Designing a minibinder against a bacterial CIA30 domain protein

A tryptophan on a surface loop marks this site, alongside a proline, a leucine and another tryptophan. The target is a bacterial NADH:ubiquinone oxidoreductase intermediate-associated protein 30 (CIA30) domain-containing protein, and the binder has 63 residues. All structures and binding effects described here are model predictions, not experimental findings.

Target sequence: MGTPARGSTSMTRQHHPLHHDPTEANAHWRSADDRVMGGVSVGEIKPQIIENTACTCLSGRVSLDNRGGFIQMKWPFESPFDASAYTGVFLDAWGNEETYNVHLRTHQLWLPWQSFRHSFNTNPAWQRFYLPFDEFTPHKTQAKLNLSRLKTLAIVAIGRAFTAEVCIKQLGFYTD

Starting binder sequence: MSLAEELEKNDEKFREFAKAYRREVAEQEKSGEPSPFVYKDPPKTKEEYLKMLRKLEKHNMFY

The two are predicted to dock like this:
């Protein structure tokens, strides 16, 4: 259920979640931050109950010190994932009124700094976001977004110094 | 197969990666923007590049 992209009276939006069980989802998310390369950003993921709803939260501090600037939680797909039948990504998110990004990586991207990106602005209330694939922008690649071979989806806090707090209770794809 | 494994087996692709990495370093030095992929002591040999890539993969640093 969300804001339609069109004003059509016959618009029907279908949701295809990647998970149905919060425990399963929490076990699938993986965290990373720039400490691996000498940065000082600190991030962690953990299960939470927010507004009586089970979810997975990315929390921490993004710092630009020591050439750093990100923390993330990453959803790896087990094999090349074919999302070509869908219109875009949907997610239910709660956060601290900061801007976060969804990063998509495909199997055709081979350099660590390449991705396809879309931002979203959180509120301290659960909100469903719809991120059409055609609104994702390439970062440091000339490749087109190959929807038949998705490799990872990530929630990323990046690019400025700030306190991150973003929670996801559902993630998946939608069709119009 | 990981990127490190692919580059270990393919010298031409390794040289493409090293060129792209050096370009990324040069762009970051020119812009002055921080980057988590620009070491203070960047790799110089194939072995050093592969060690870096294995570390990045182990710690989920492809973003």

Initially, the binder's second helix covers target W110, L111 and W113, its following loop crosses target F70 and M37, and its third helix and tail lie over target V36 and the nearby strands. Each mutant is made from, and compared with, the best design so far, called the template. Mutations always refer to the binder.

The K13P/Y39W mutant is a poorer predicted binder. Proline gives up the contact of K13 with target W110 and may distort the helix, while W39 meets target M37 as tyrosine did.

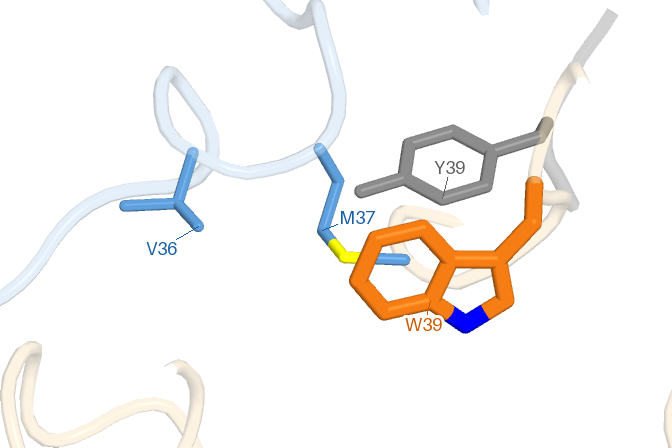
Y39W beside target V36 and M37, with the old side chain gray, the new one orange and target residues blue. Only one of the repeated predictions is pictured each time, with dashes for its possible hydrogen bonds; the description keeps to bonds found in a majority of the models.

Combining L3T, F17Y, P36A and F37W is strongly disfavored by the calculation. The original residues touched the target's tryptophan loop and F70, but the mutant has no reliable placement, so contacts cannot identify the cause.

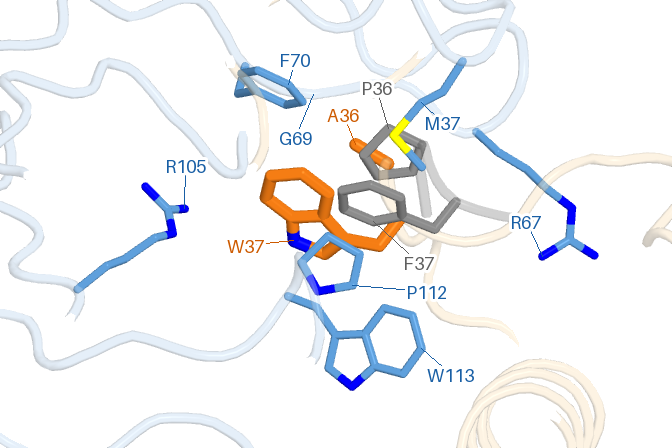
F37W and P36A near target F70, P112 and W113.

P36L with Y39M is predicted to boost binding greatly, and this mutant becomes the template. Binder positions 36 and 39 keep their partners, target F70 and M37, while binder A20 gains target W113. More flexible nonpolar side chains may fit these surfaces better, although their contributions cannot be separated.

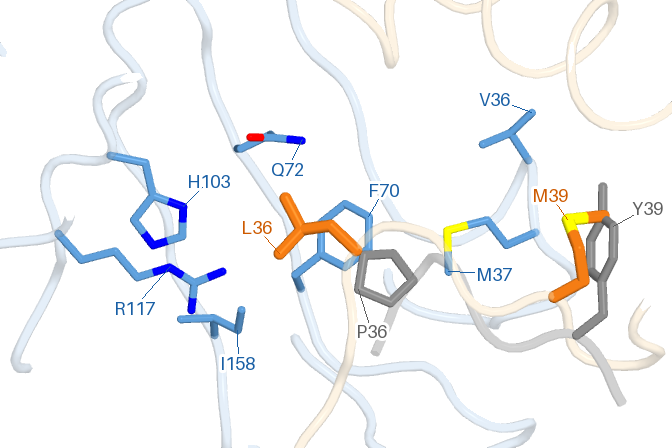
P36L and Y39M near target M37 and F70, with the old binder laid onto the new pose.

Adding hydroxyls through F37Y and F62Y is predicted to destabilize the complex. Y37 stays against target P112 and W113, but Y62 loses the packing on target P112 and the backbone hydrogen bonds to target R105 and K151. The added polarity may unseat the tail.

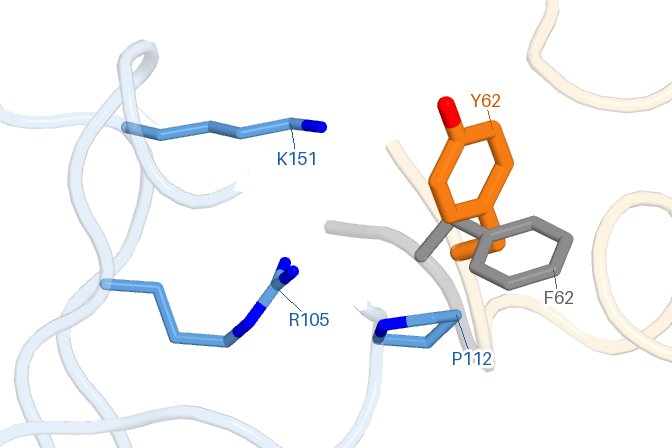
F62Y near target R105, P112 and K151.

E24D, M39E, K55Q and Y63I together give a much poorer predicted binder. The shorter D24 loses the salt bridge to target K140, Q55 loses the hydrogen bond to the target V36 backbone, and E39 sets a charge against nonpolar target M37. Binder residue 63 also moves from target P76 and T152 to F70.

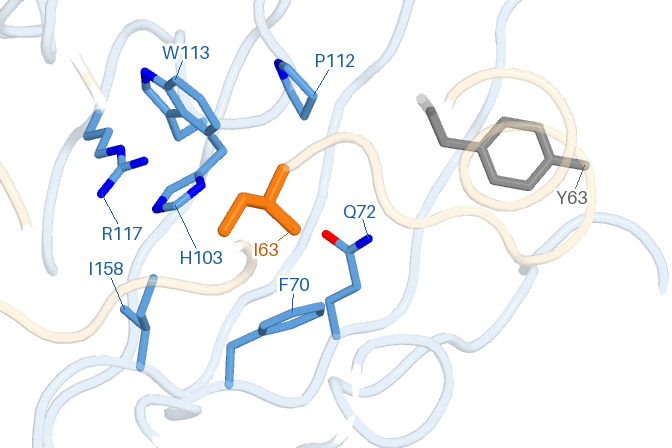
Y63I near target F70, H103 and P112, with the old binder laid onto the new pose.

L36M with K40Y leaves predicted binding essentially unchanged, and the template stays. M36 reaches target I158 as well as F70. Y40 keeps the backbone pairing with target M37, an interaction that needs no particular side chain.

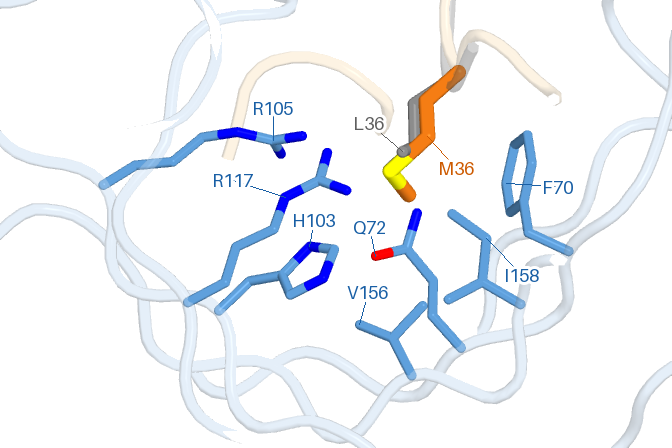
L36M near target F70 and I158.

Pairing K40Y with M61I is predicted to diminish binding sharply. Y40 preserves the contacts of lysine, but I61 holds target V36 without reaching F70, and the tail loses hydrogen bonds to target R105, K151 and T152. Since K40Y was tolerated before, the branched isoleucine is the likelier cause in this setting.

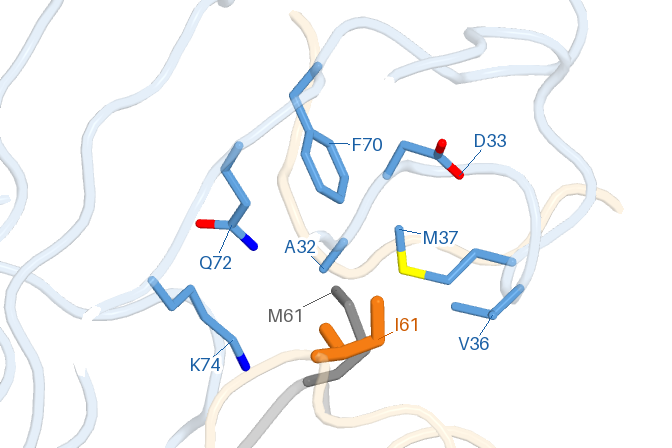
M61I near target V36, F70 and K74.

The calculation disfavors V38T with L56W. Binder position 38 makes little contact either way, while W56 extends from target V36 to M37 and P112. Binder K40 loses its backbone pairing with target M37, suggesting that the bulky ring or the threonine disturbs the loop.

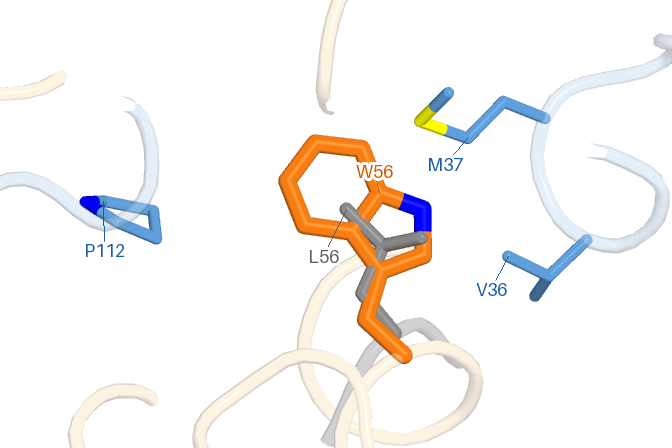
L56W near target V36, M37 and P112.

K19E, M39D, L56G and M61I are jointly predicted to destabilize the complex. Binder position 19 has no lasting target contact, and I61 keeps the partners of methionine. More plausible causes are the charge of D39 against target M37 and the glycine, which nearly abandons target V36 and may weaken its helix.

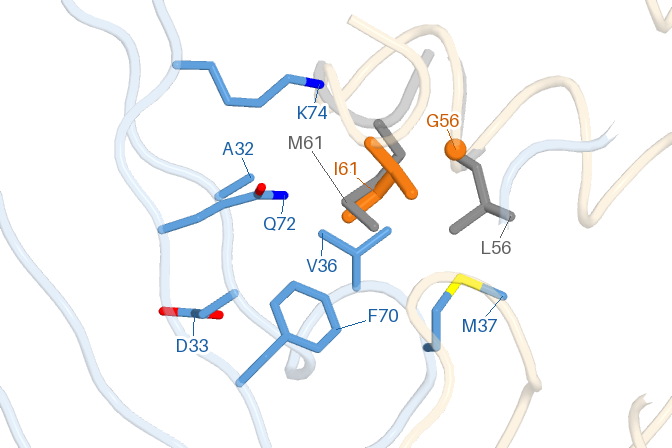
M61I and L56G near target V36, M37 and F70.

The L36E/M39E/M61I/Y63N mutant is heavily disfavored by the calculation. E36 gains a hydrogen bond to target H103 and a salt bridge to target R117, but N63 leaves target P76 and T152, and I61 leaves target F70. The new polar bonds may not repay the lost packing and the cost of placing acids against target F70 and M37.

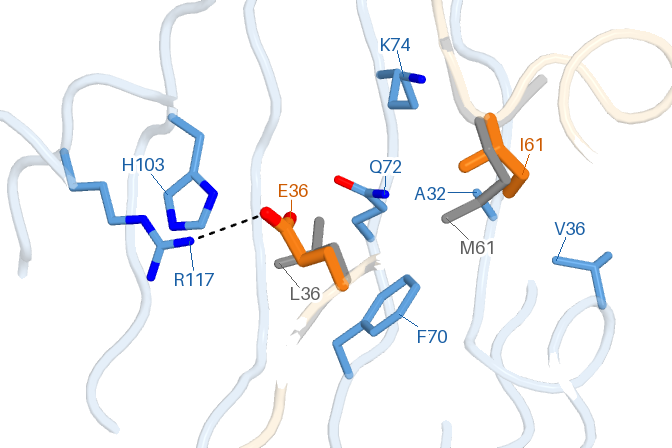
L36E and M61I near target V36, F70, H103 and R117.

A large drop in predicted binding follows Q28I, L36Y, L56F and Y63H. Y36 adds target I158 and F56 adds target M37, yet I28 loses the hydrogen bond to target R67 and H63 no longer rests on target P76 and T152. As with isoleucine and asparagine, replacing binder Y63 may cost the tail an anchor.

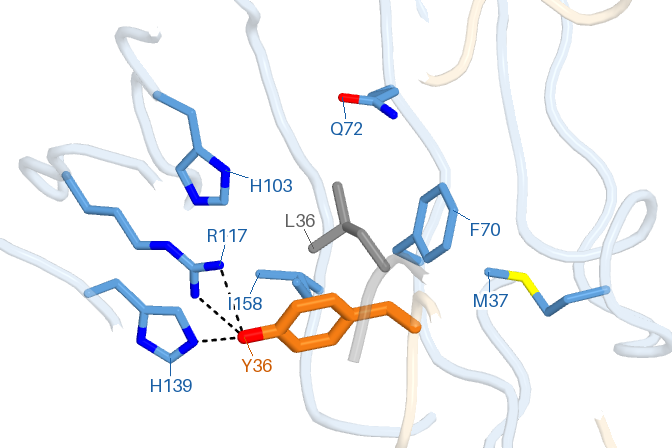
L36Y near target F70 and I158.

F37W with F62Q is predicted to destabilize the complex severely. W37 reaches the same target residues as phenylalanine, P112 and W113, whereas Q62 leaves P112 and its backbone hydrogen bonds lapse. This again suggests that binder position 62 suits a nonpolar side chain.

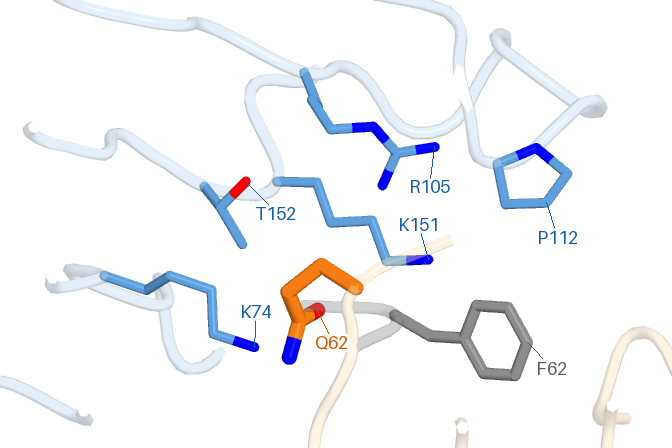
F62Q near target R105, P112 and K151.

L3F, F17R, L36V and M39I produce a far poorer predicted binder. The pose shifts: of the target loop from W110 to W113 that F17 covered, R17 retains only W110, and F3 moves there from P112. V36 of the binder leaves target F70 and I39 leaves target M37, so the loss of nonpolar packing is widespread.

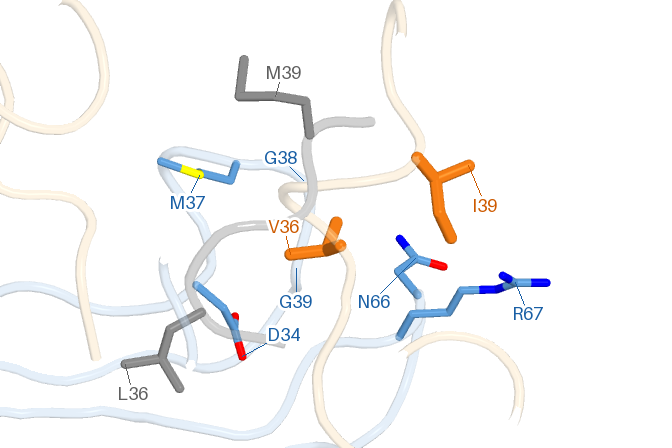
L36V and M39I near target M37 and R67, with the old binder laid onto the new pose.

K55M with F62E is predicted to diminish binding. Methionine still touches target V36 but cannot donate the hydrogen bond that lysine gave its backbone. E62 leaves target P112 and forms no salt bridge with the basic residues nearby.

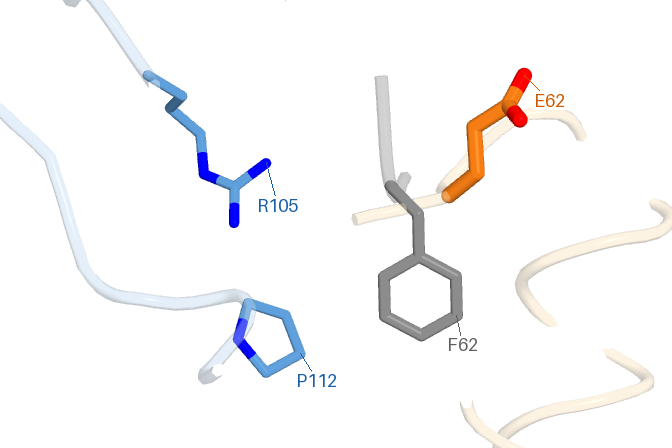
F62E near target R105 and P112.

The L36Y/L56M pair is disfavored by the calculation. Y36 adds target I158 and a hydrogen bond to target Q72, while M56 trades target V36 for M37 and P112. Binder E29 and K40 lose interactions with target R67, perhaps because the larger ring displaces the loop.

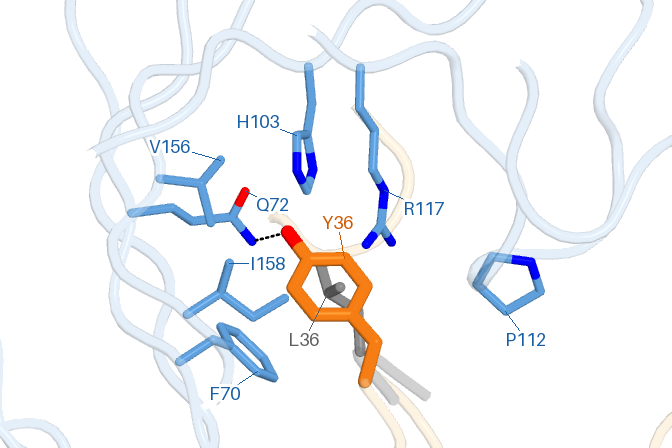
L36Y near target F70, Q72 and I158.

Q28Y with F37A gives a better predicted binder and is carried forward as the template. Y28 lies against target R67 in place of a hydrogen bond, and binder V38 joins it. A37 keeps target W113 while releasing P112. An aromatic ring suits arginine, and alanine may relieve crowding, but neither effect is isolated.

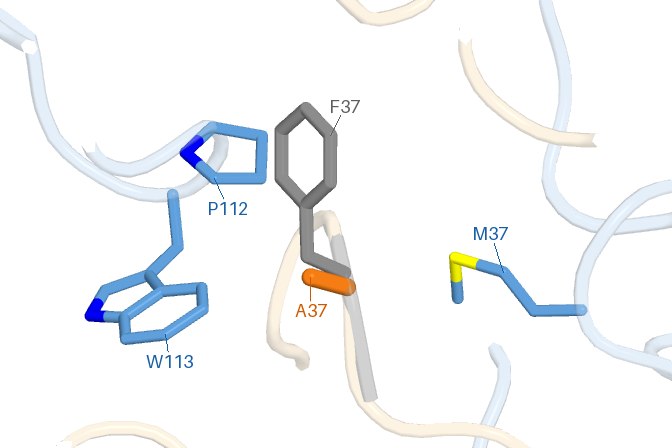
F37A near target M37, P112 and W113.

Together, L36M, L56F, M61I and F62I are predicted to stabilize the complex, making this the new template. M36 exchanges target W113 for I158 while holding F70, F56 spreads from target V36 to M37 and P112, and I61 adds target M37 to V36 and F70. I62 loses backbone hydrogen bonds but stays on target P112, unlike the polar replacements. L56F and M61I both appeared in poorer mutants, so their value probably depends on their neighbors.

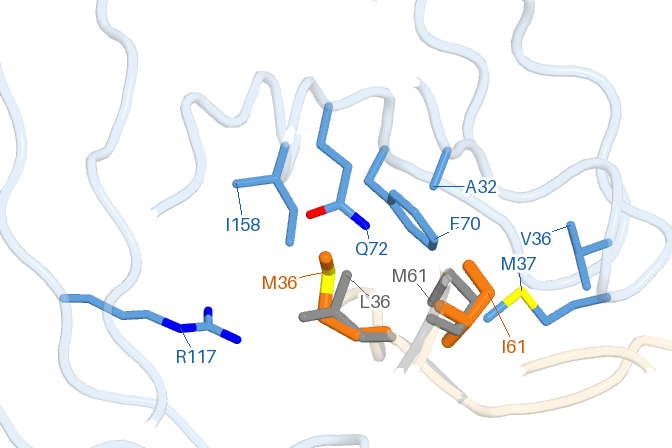
M61I and L36M near target V36, M37, F70 and I158.

M36R with M39V is predicted to diminish binding greatly. R36 hydrogen bonds to target Q72 and H103 but leaves F70, and its charge may be unwelcome near target R117. V39 still touches target M37, while binder F56 loses target V36 and I61 loses its backbone bond to target K74.

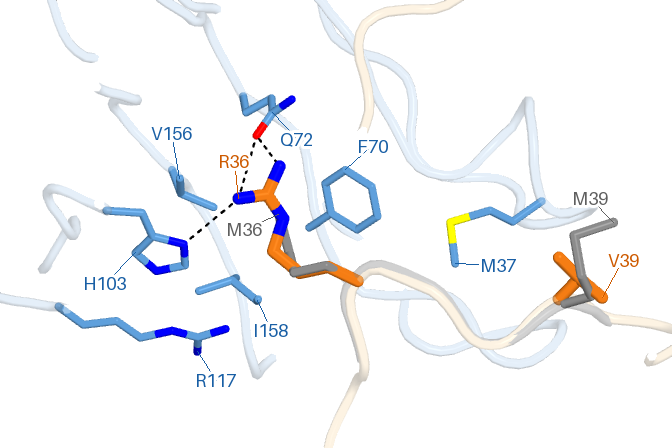
M36R and M39V near target M37, F70, Q72 and H103.

The best design overall carries Q28Y, P36M, F37A, Y39M, L56F, M61I and F62I. It is a far better predicted binder than the start, with a confidently modelled interface.

Final binder sequence: MSLAEELEKNDEKFREFAKAYRREVAEYEKSGEPSMAVMKDPPKTKEEYLKMLRKFEKHNIIY

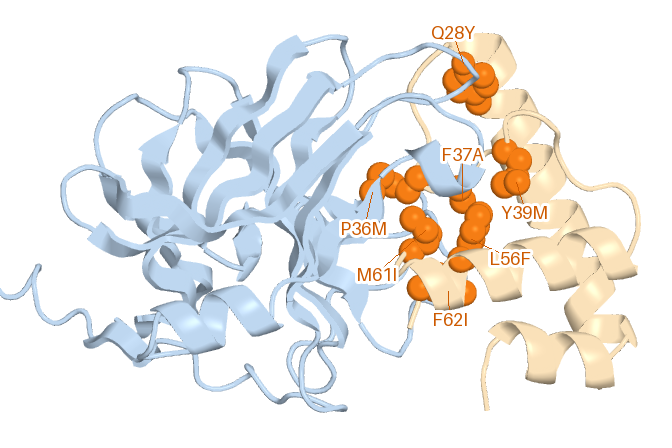
The final complex, with the target pale blue, the binder pale orange and side chains that differ from the start as orange spheres.

The predictions favor broad nonpolar coverage of this target, although mutations came in groups and each preference is an inference. Binder F17, A20 and Y21 cover the tryptophan loop, where alanine suffices at binder position 37. Position 36 favors leucine or methionine against target F70, and position 39 favors methionine against target M37. Binder F56 and I61 work in combination over target V36 and M37, position 62 favors phenylalanine or isoleucine on target P112, and position 63 favors tyrosine on target P76 and T152.

Around this core, the favored design retains salt bridges from binder E24 and E27 to target K140, backbone pairing of binder K40 with target M37, and the hydrogen bond from binder K55 to target V36, while binder Y28 lies against target R67. The calculations argue against charged or β-branched residues at binder positions 36 and 39, large rings at 36, polar residues at 62, and replacing F17 or Y63.